# Tuning a helical minibinder against an Acinetobacter Arc family protein

The target was an Arc family DNA-binding protein from Acinetobacter, or possibly one domain of it. The site was almost entirely helical, with exposed hydrophobic side chains set among polar and acidic ones.

Target sequence: MARTDPQLNLRIPEDLKLRIENSAKLSGRSINSEAIHLFNVGLSAPEVADFINELENKISNLESENMDLHMQLIESESEKMDQLIEYQDKYFEQQDELIKLHQEMLKIFQKNSGLTKE

The starting binder had 74 residues and met the site with two helices: MTLIELAEEILRAQKANLRSARRVHRVSRGLRSGEIPPTDEARRAVEDEFQRIVRQGARNARRALRVYSELARQ

Co-folded model of the target and the binder:
Amino acid sequence: MARTDPQLNLRIPEDLKLRIENSAKLSGRSINSEAIHLFNVGLSAPEVADFINELENKISNLESENMDLHMQLIESESEKMDQLIEYQDKYFEQQDELIKLHQEMLKIFQKNSGLTKE
Amino acid sequence: MTLIELAEEILRAQKANLRSARRVHRVSRGLRSGEIPPTDEARRAVEDEFQRIVRQGARNARRALRVYSELARQ
Repeated sequence: MARTDPQLNLRIPEDLKLRIENSAKLSGRSINSEAIHLFNVGLSAPEVADFINELENKISNLESENMDLHMQLIESESEKMDQLIEYQDKYFEQQDELIKLHQEMLKIFQKNSGLTKE
Repeated sequence: MTLIELAEEILRAQKANLRSARRVHRVSRGLRSGEIPPTDEARRAVEDEFQRIVRQGARNARRALRVYSELARQ
């Protein structure tokens, strides 16, 4: 945390303060760092939920498509090499999308944990 | 190993698996064009290797989903 960061002054219920202090203790972070973490988690929660759902849906769709493409490859003896190359082209598109989604999710969790390295 | 570190490792594995797939693709195209002699053995080898790559990719993707689901619960 940079010393030039602005301050945010809050009044909170005593039981919430204790919960934050205990969470900081368990995580091994200072109270200030833990509060920043919890704010980031809360602010990112809708986006993270959307990404989790998208990741699950994308994985399920890819598994189904790959099964269909594999069945096509088994059934087409005379065109196997062309079918394989088409499968590989679609596989690259699938994997590029998964890697992009993975990178975006990783960025969110690295920021929330304070592990972002520039 | 933390869950974030595990997610980073899985991302590296996904990228490595994709690089392997691109290498297999180059051989497949070479067999298709005739630049590489298109024997039955060579065609079967690239098909088998690509199937292994796809299976590994699916395992990596499911591992990533489990890790991010756990991170979201924290």

All structures and binding effects here came from computer models of the interface, and none was measured. A script chose each swap and applied it to the template, meaning the best design up to that point. Swap positions always refer to the binder.

## 1. L to I at position 18

In the starting design, L18 on binder helix 1 packed against target F92 and Q95. The swap to I was predicted to be affinity-neutral, so the template stayed. I18 kept Q95 and traded F92 for target I99, while binder R22 lost its salt bridge to target D96. The branched isomer apparently found comparable packing.

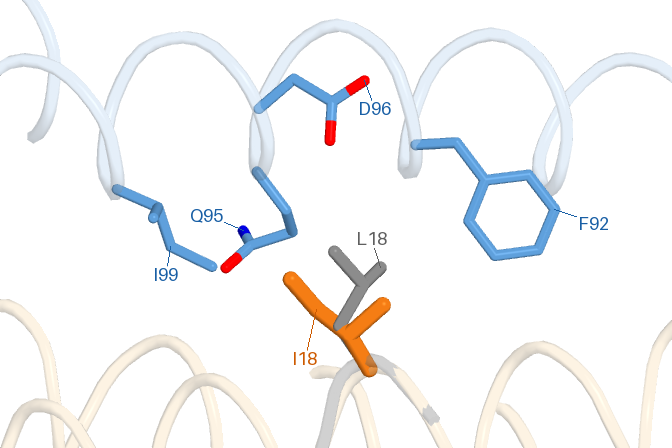
L to I at position 18 near target F92, Q95, D96 and I99, with the old side chain gray, the new one orange and target residues blue. Here and below, any dashes link polar atoms that lie close in one sampled model; the text follows the consensus of the predictions, so the two can differ.

## 2. L to F at position 11

L11, also on helix 1, rested against target H102 and Q103. The short version for F: likely no change in binding. The ring additionally reached target I99 and L106, while binder Q14 shifted from I99 to H102. The broader contact brought no predicted benefit, and the template kept L.

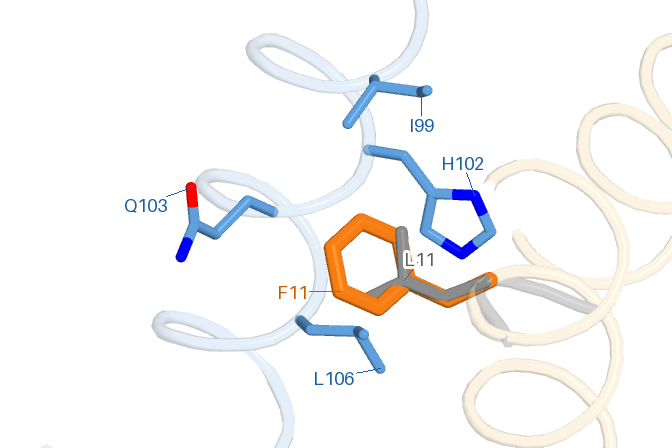
L to F at position 11, with target I99, H102, Q103 and L106.

## 3. K to R at position 15

K15 on helix 1 leaned on target I99. Putting R there left the modelled complex about as stable, and the swap was dropped. R15 only grazed target I99 and Q103, suggesting that the original packing contributed little.

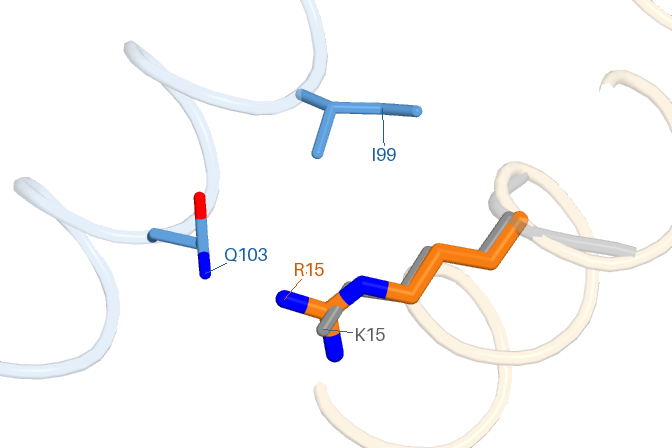
K to R at position 15, with target I99 and Q103.

## 4. I to N at position 10

I10 on helix 1 contacted target H102. In the models, the N variant bound as favorably as the template, which was retained. N10 still met H102, although binder Q14 lost touch with target I99. This contact did not seem to need a hydrophobic side chain.

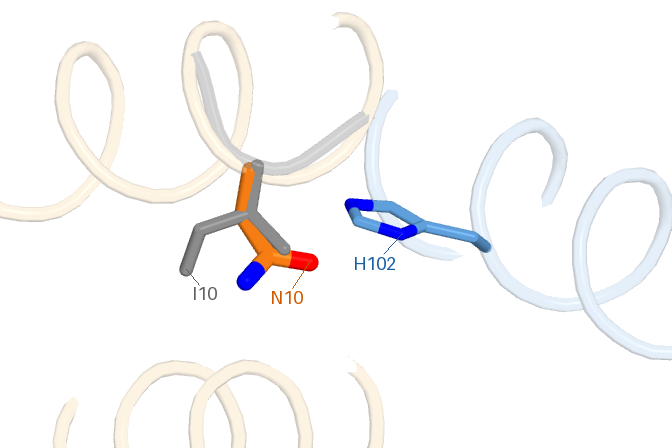
I to N at position 10, with target H102.

## 5. V to T at position 46

V46 on helix 2 just brushed target M81 and L84. The T variant was expected to bind about equally and was not kept. T46 only skimmed L84, so the position was probably too peripheral for a hydroxyl replacing a methyl to matter.

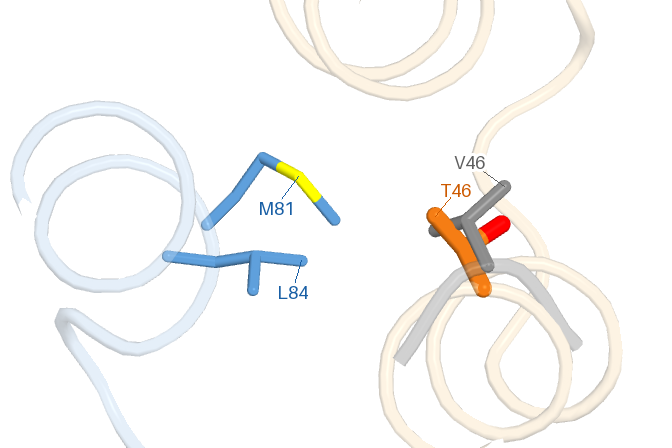
V to T at position 46, with target M81 and L84.

## 6. R to D at position 22

R22 on helix 1 packed against target F92 and formed a salt bridge with target D96. The charge reversal was classed as neutral for predicted affinity, and R stayed. D22 kept the F92 contact but lost the bridge. As in variant 1, that ion pair looked dispensable.

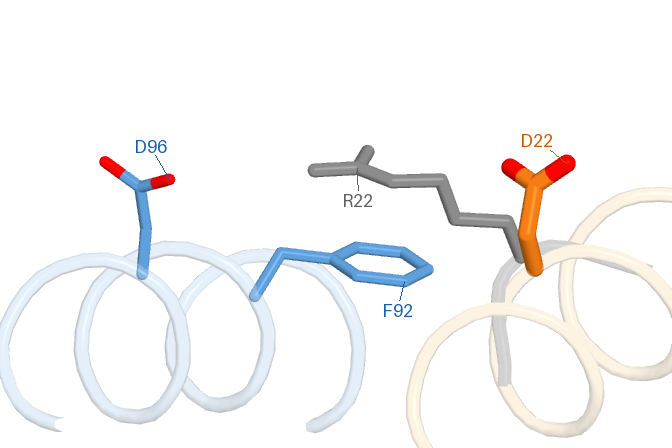
R to D at position 22, with target F92 and D96.

## 7. L to E at position 71

L71, near the end of helix 2, lay against target F109. For E, the prediction was essentially unchanged binding, so the template stood. E71 still touched F109, plausibly through its methylene groups. Elsewhere, binder L65 and Y68 picked up target I52, and binder I4 lost target L115.

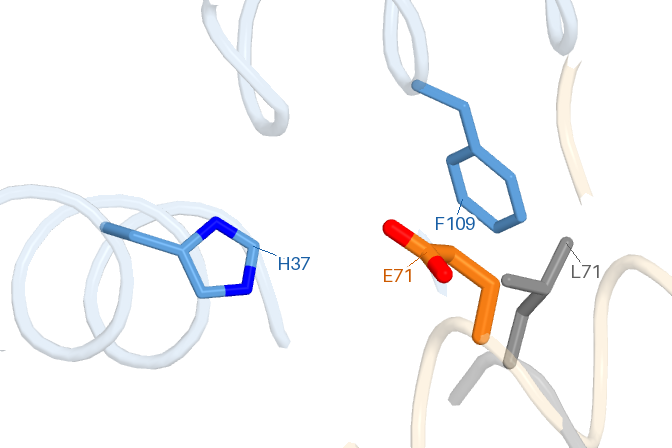
L to E at position 71, with target H37 and F109.

## 8. I to V at position 10

This swap shortened the helix 1 isoleucine that touched target H102. It left the computed stability of the complex about the same and was not adopted. V10 preserved the contact. Together with the N variant, this suggested a position tolerant of both size and polarity changes.

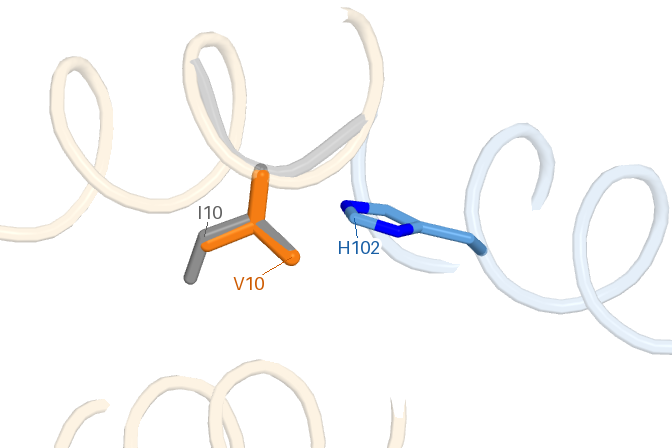
I to V at position 10, with target H102.

## 9. Q to F at position 51

Q51 on helix 2 packed against target H70. In the models, the F variant bound far more favorably and became the new template. F51 held on to H70 and also reached target L73. The likely reason was that a nonpolar side chain covered this patch better than an amide, which is costly to pull out of water.

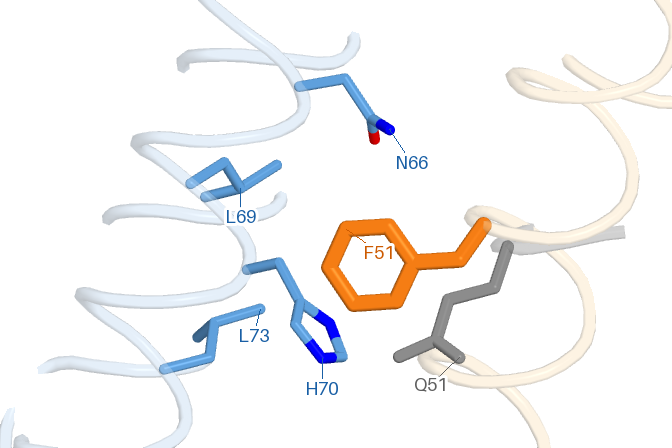
Q to F at position 51, with target N66, L69, H70 and L73.

## 10. Y to F at position 68

Y68 on helix 2 packed against target H102, M105, L106 and F109, and hydrogen-bonded to H102, including its backbone. The F variant was predicted to bind about equally, so Y remained. F68 kept the packing without the hydrogen bonds, and binder Q14 lost its own bond to H102 and its contact with target I99. The hydroxyl appeared optional.

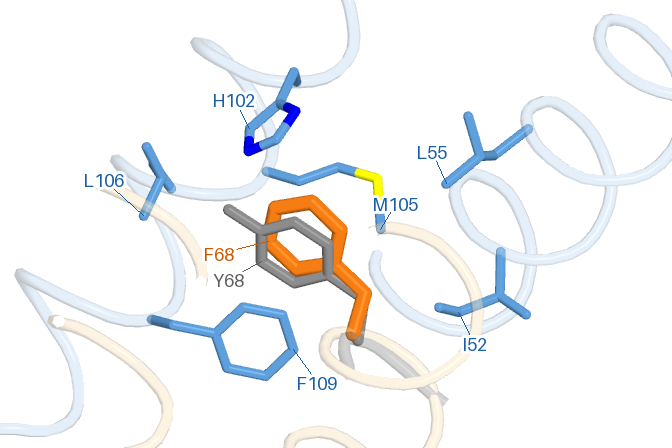
Y to F at position 68, with target I52, L55, H102, M105, L106 and F109.

## 11. R to E at position 32

R32 on helix 1 lay over target M81 and I85 and formed a salt bridge with target D82. The swap came out affinity-neutral in the prediction and was not carried forward. E32 kept only the I85 packing and put a negative charge near D82, while binder F51 gained target Y87. The contacts did not explain why this apparent repulsion cost so little.

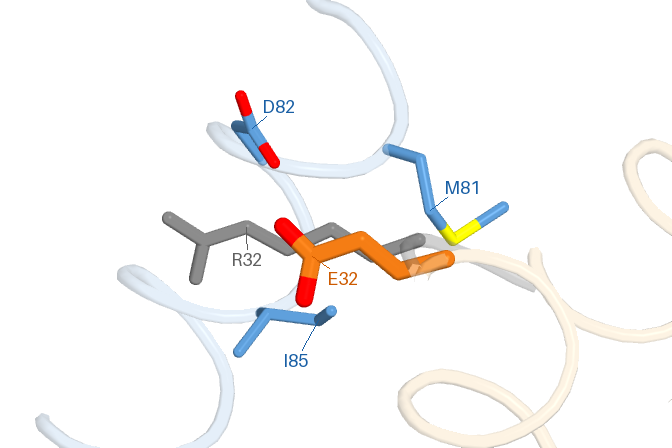
R to E at position 32, with target M81, D82 and I85.

## 12. R to Q at position 62

R62 on helix 2 packed against target I59 and made a salt bridge to target E63. The short version for Q: much worse predicted binding, so the template kept R. Q62 hydrogen-bonded to E63 but no longer packed on I59, and a few contacts shifted elsewhere. A shorter, neutral amide probably could not replace arginine's combination of reach and charge.

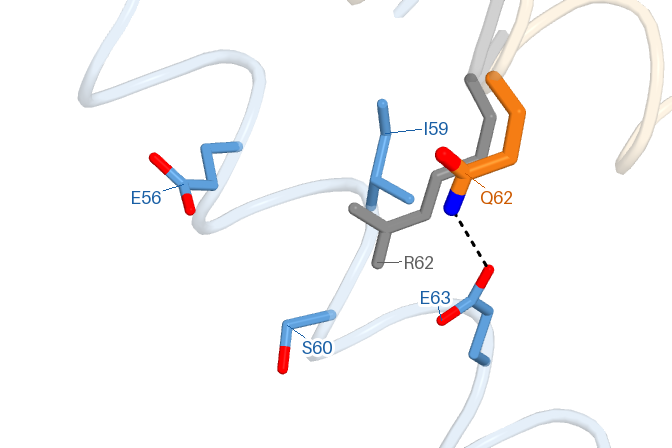
R to Q at position 62, with target E56, I59, S60 and E63.

## 13. S to R at position 69

S69 on helix 2 had only a glancing contact with target I52. The swap to R stabilized the modelled complex, and this variant became the template, now carrying F51 and R69. The arginine formed a salt bridge with target E56, likely supplying an attraction that short, uncharged serine could not.

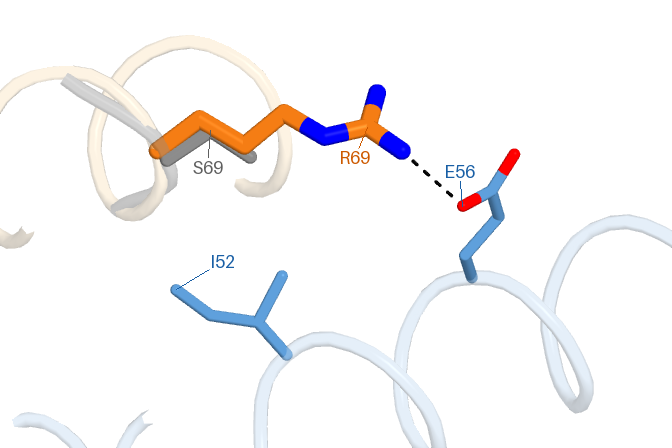
S to R at position 69, with target I52 and E56.

## 14. A to F at position 58

A58 on helix 2 scarcely reached target E63. The F variant bound more favorably in the models and took over as the template. F58 packed against target L62, E63 and N66, probably filling space that alanine had left open. Binder R62 also gained a hydrogen bond to target S60, binder I4 moved from target F109 to Q110, and binder L18 lost target Q95.

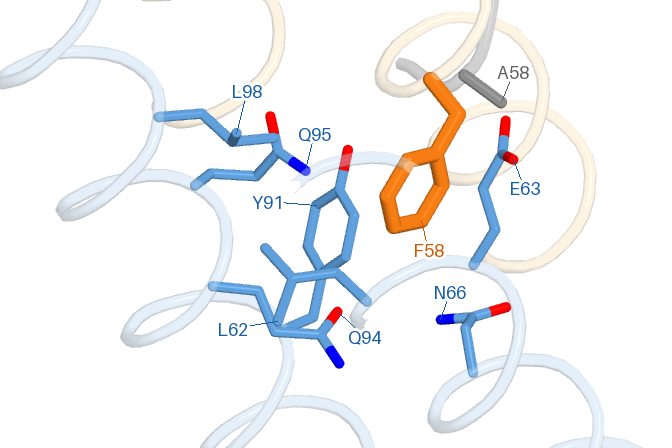
A to F at position 58, with target L62, E63, N66, Y91, Q94, Q95 and L98.

## 15. S to T at position 28

S28 on helix 1 touched target I85 and hydrogen-bonded to target Q88. The T variant was expected to bind about as well, and S stayed. T28 kept those interactions and added packing on target L84 and Q88, but binder L31 lost target M81. The gain and loss may have cancelled.

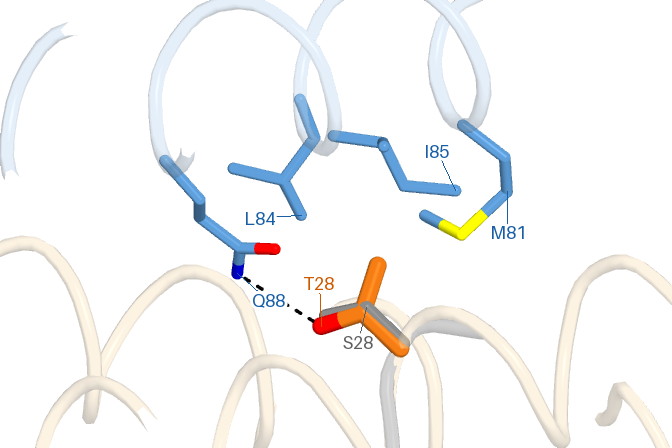
S to T at position 28, with target M81, L84, I85 and Q88.

## 16. F to L at position 51

The template's F51 rested on target H70 and L73. The swap to L was predicted to be affinity-neutral, so F remained. L51 packed against target H70 and Y87, while binder E47 took up the L73 contact. This suggested that hydrophobic bulk mattered here more than aromaticity.

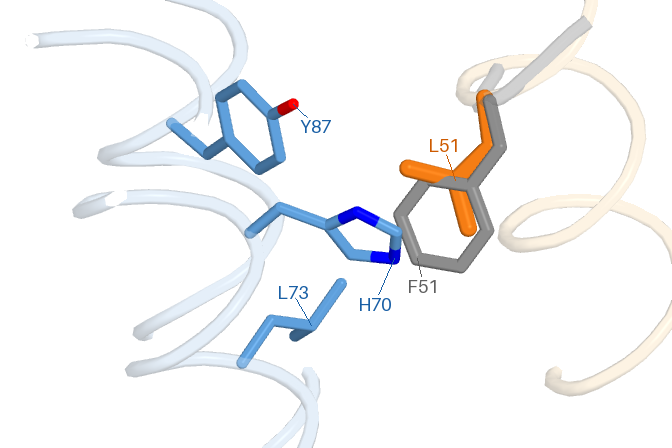
F to L at position 51, with target H70, L73 and Y87.

## 17. R to M at position 62

By now, R62 packed on target I59, hydrogen-bonded to S60 and paired with E63. For M, the call was likely worse binding, and the template held. M62 retained I59 but lost both polar interactions, and binder F58 lost target N66 amid other shifts. Since Q had kept a polar contact and M the packing, the positive charge missing from both looked important.

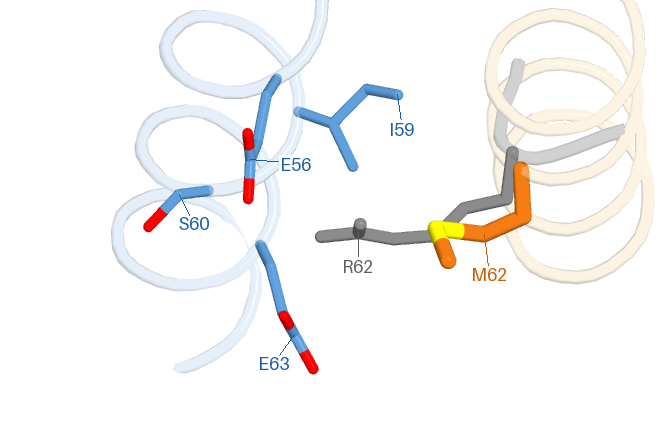
R to M at position 62, with target E56, I59, S60 and E63.

## 18. L to T at position 11

L11 still lay against target H102 and Q103. With T, the modelled complex was about as stable, and the swap was not kept. T11 touched only Q103. Binder A7 and Y68 each lost a hydrogen bond to H102 and I10 lost its packing there, but binder A64, Y68 and R69 gained contacts with target H102, L55 and I52, respectively. Local rearrangement may have absorbed the change, and neither F nor T had shown a size preference here.

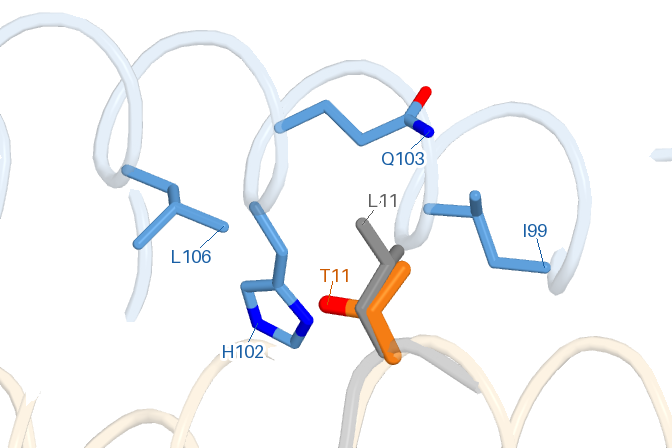
L to T at position 11, with target I99, H102, Q103 and L106.

## The best design

Variant 14 was the overall best, combining Q to F at position 51, A to F at position 58 and S to R at position 69. Its predicted binding was far better than that of the starting design, and its interface was modelled with confidence.

Final sequence: MTLIELAEEILRAQKANLRSARRVHRVSRGLRSGEIPPTDEARRAVEDEFFRIVRQGFRNARRALRVYRELARQ

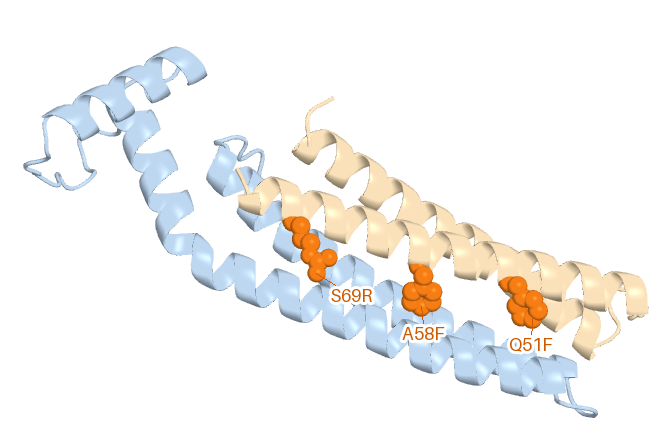
The final complex, with the target pale blue, the binder pale orange and side chains that differ from the start as orange spheres.

## What this target wants from a binder

The predictions favored a mix of hydrophobic bulk and positive charge along binder helix 2. Position 51 did best with F or L beside target H70, and position 58 preferred F to A against target L62, E63 and N66. Arginine was favored at position 62, facing target E63, and at position 69, facing target E56.

The rest of the modelled interface included binder F50 against target L84, Y87, Q88 and Y91, binder L65 against target L55, E56 and I59, and an aromatic ring at position 68 against target H102, M105, L106 and F109. F50 and L65 were never swapped, so their importance remained untested. Helix 1 ran along the target from M81 to Q110 and tolerated every swap tried, even charge reversals at positions 22 and 32.

The predictions argued against an uncharged residue at position 62, and against going back to Q at 51, A at 58 or S at 69. They also cautioned against judging by contacts alone, since extra packing at positions 11 and 28 brought no computed gain.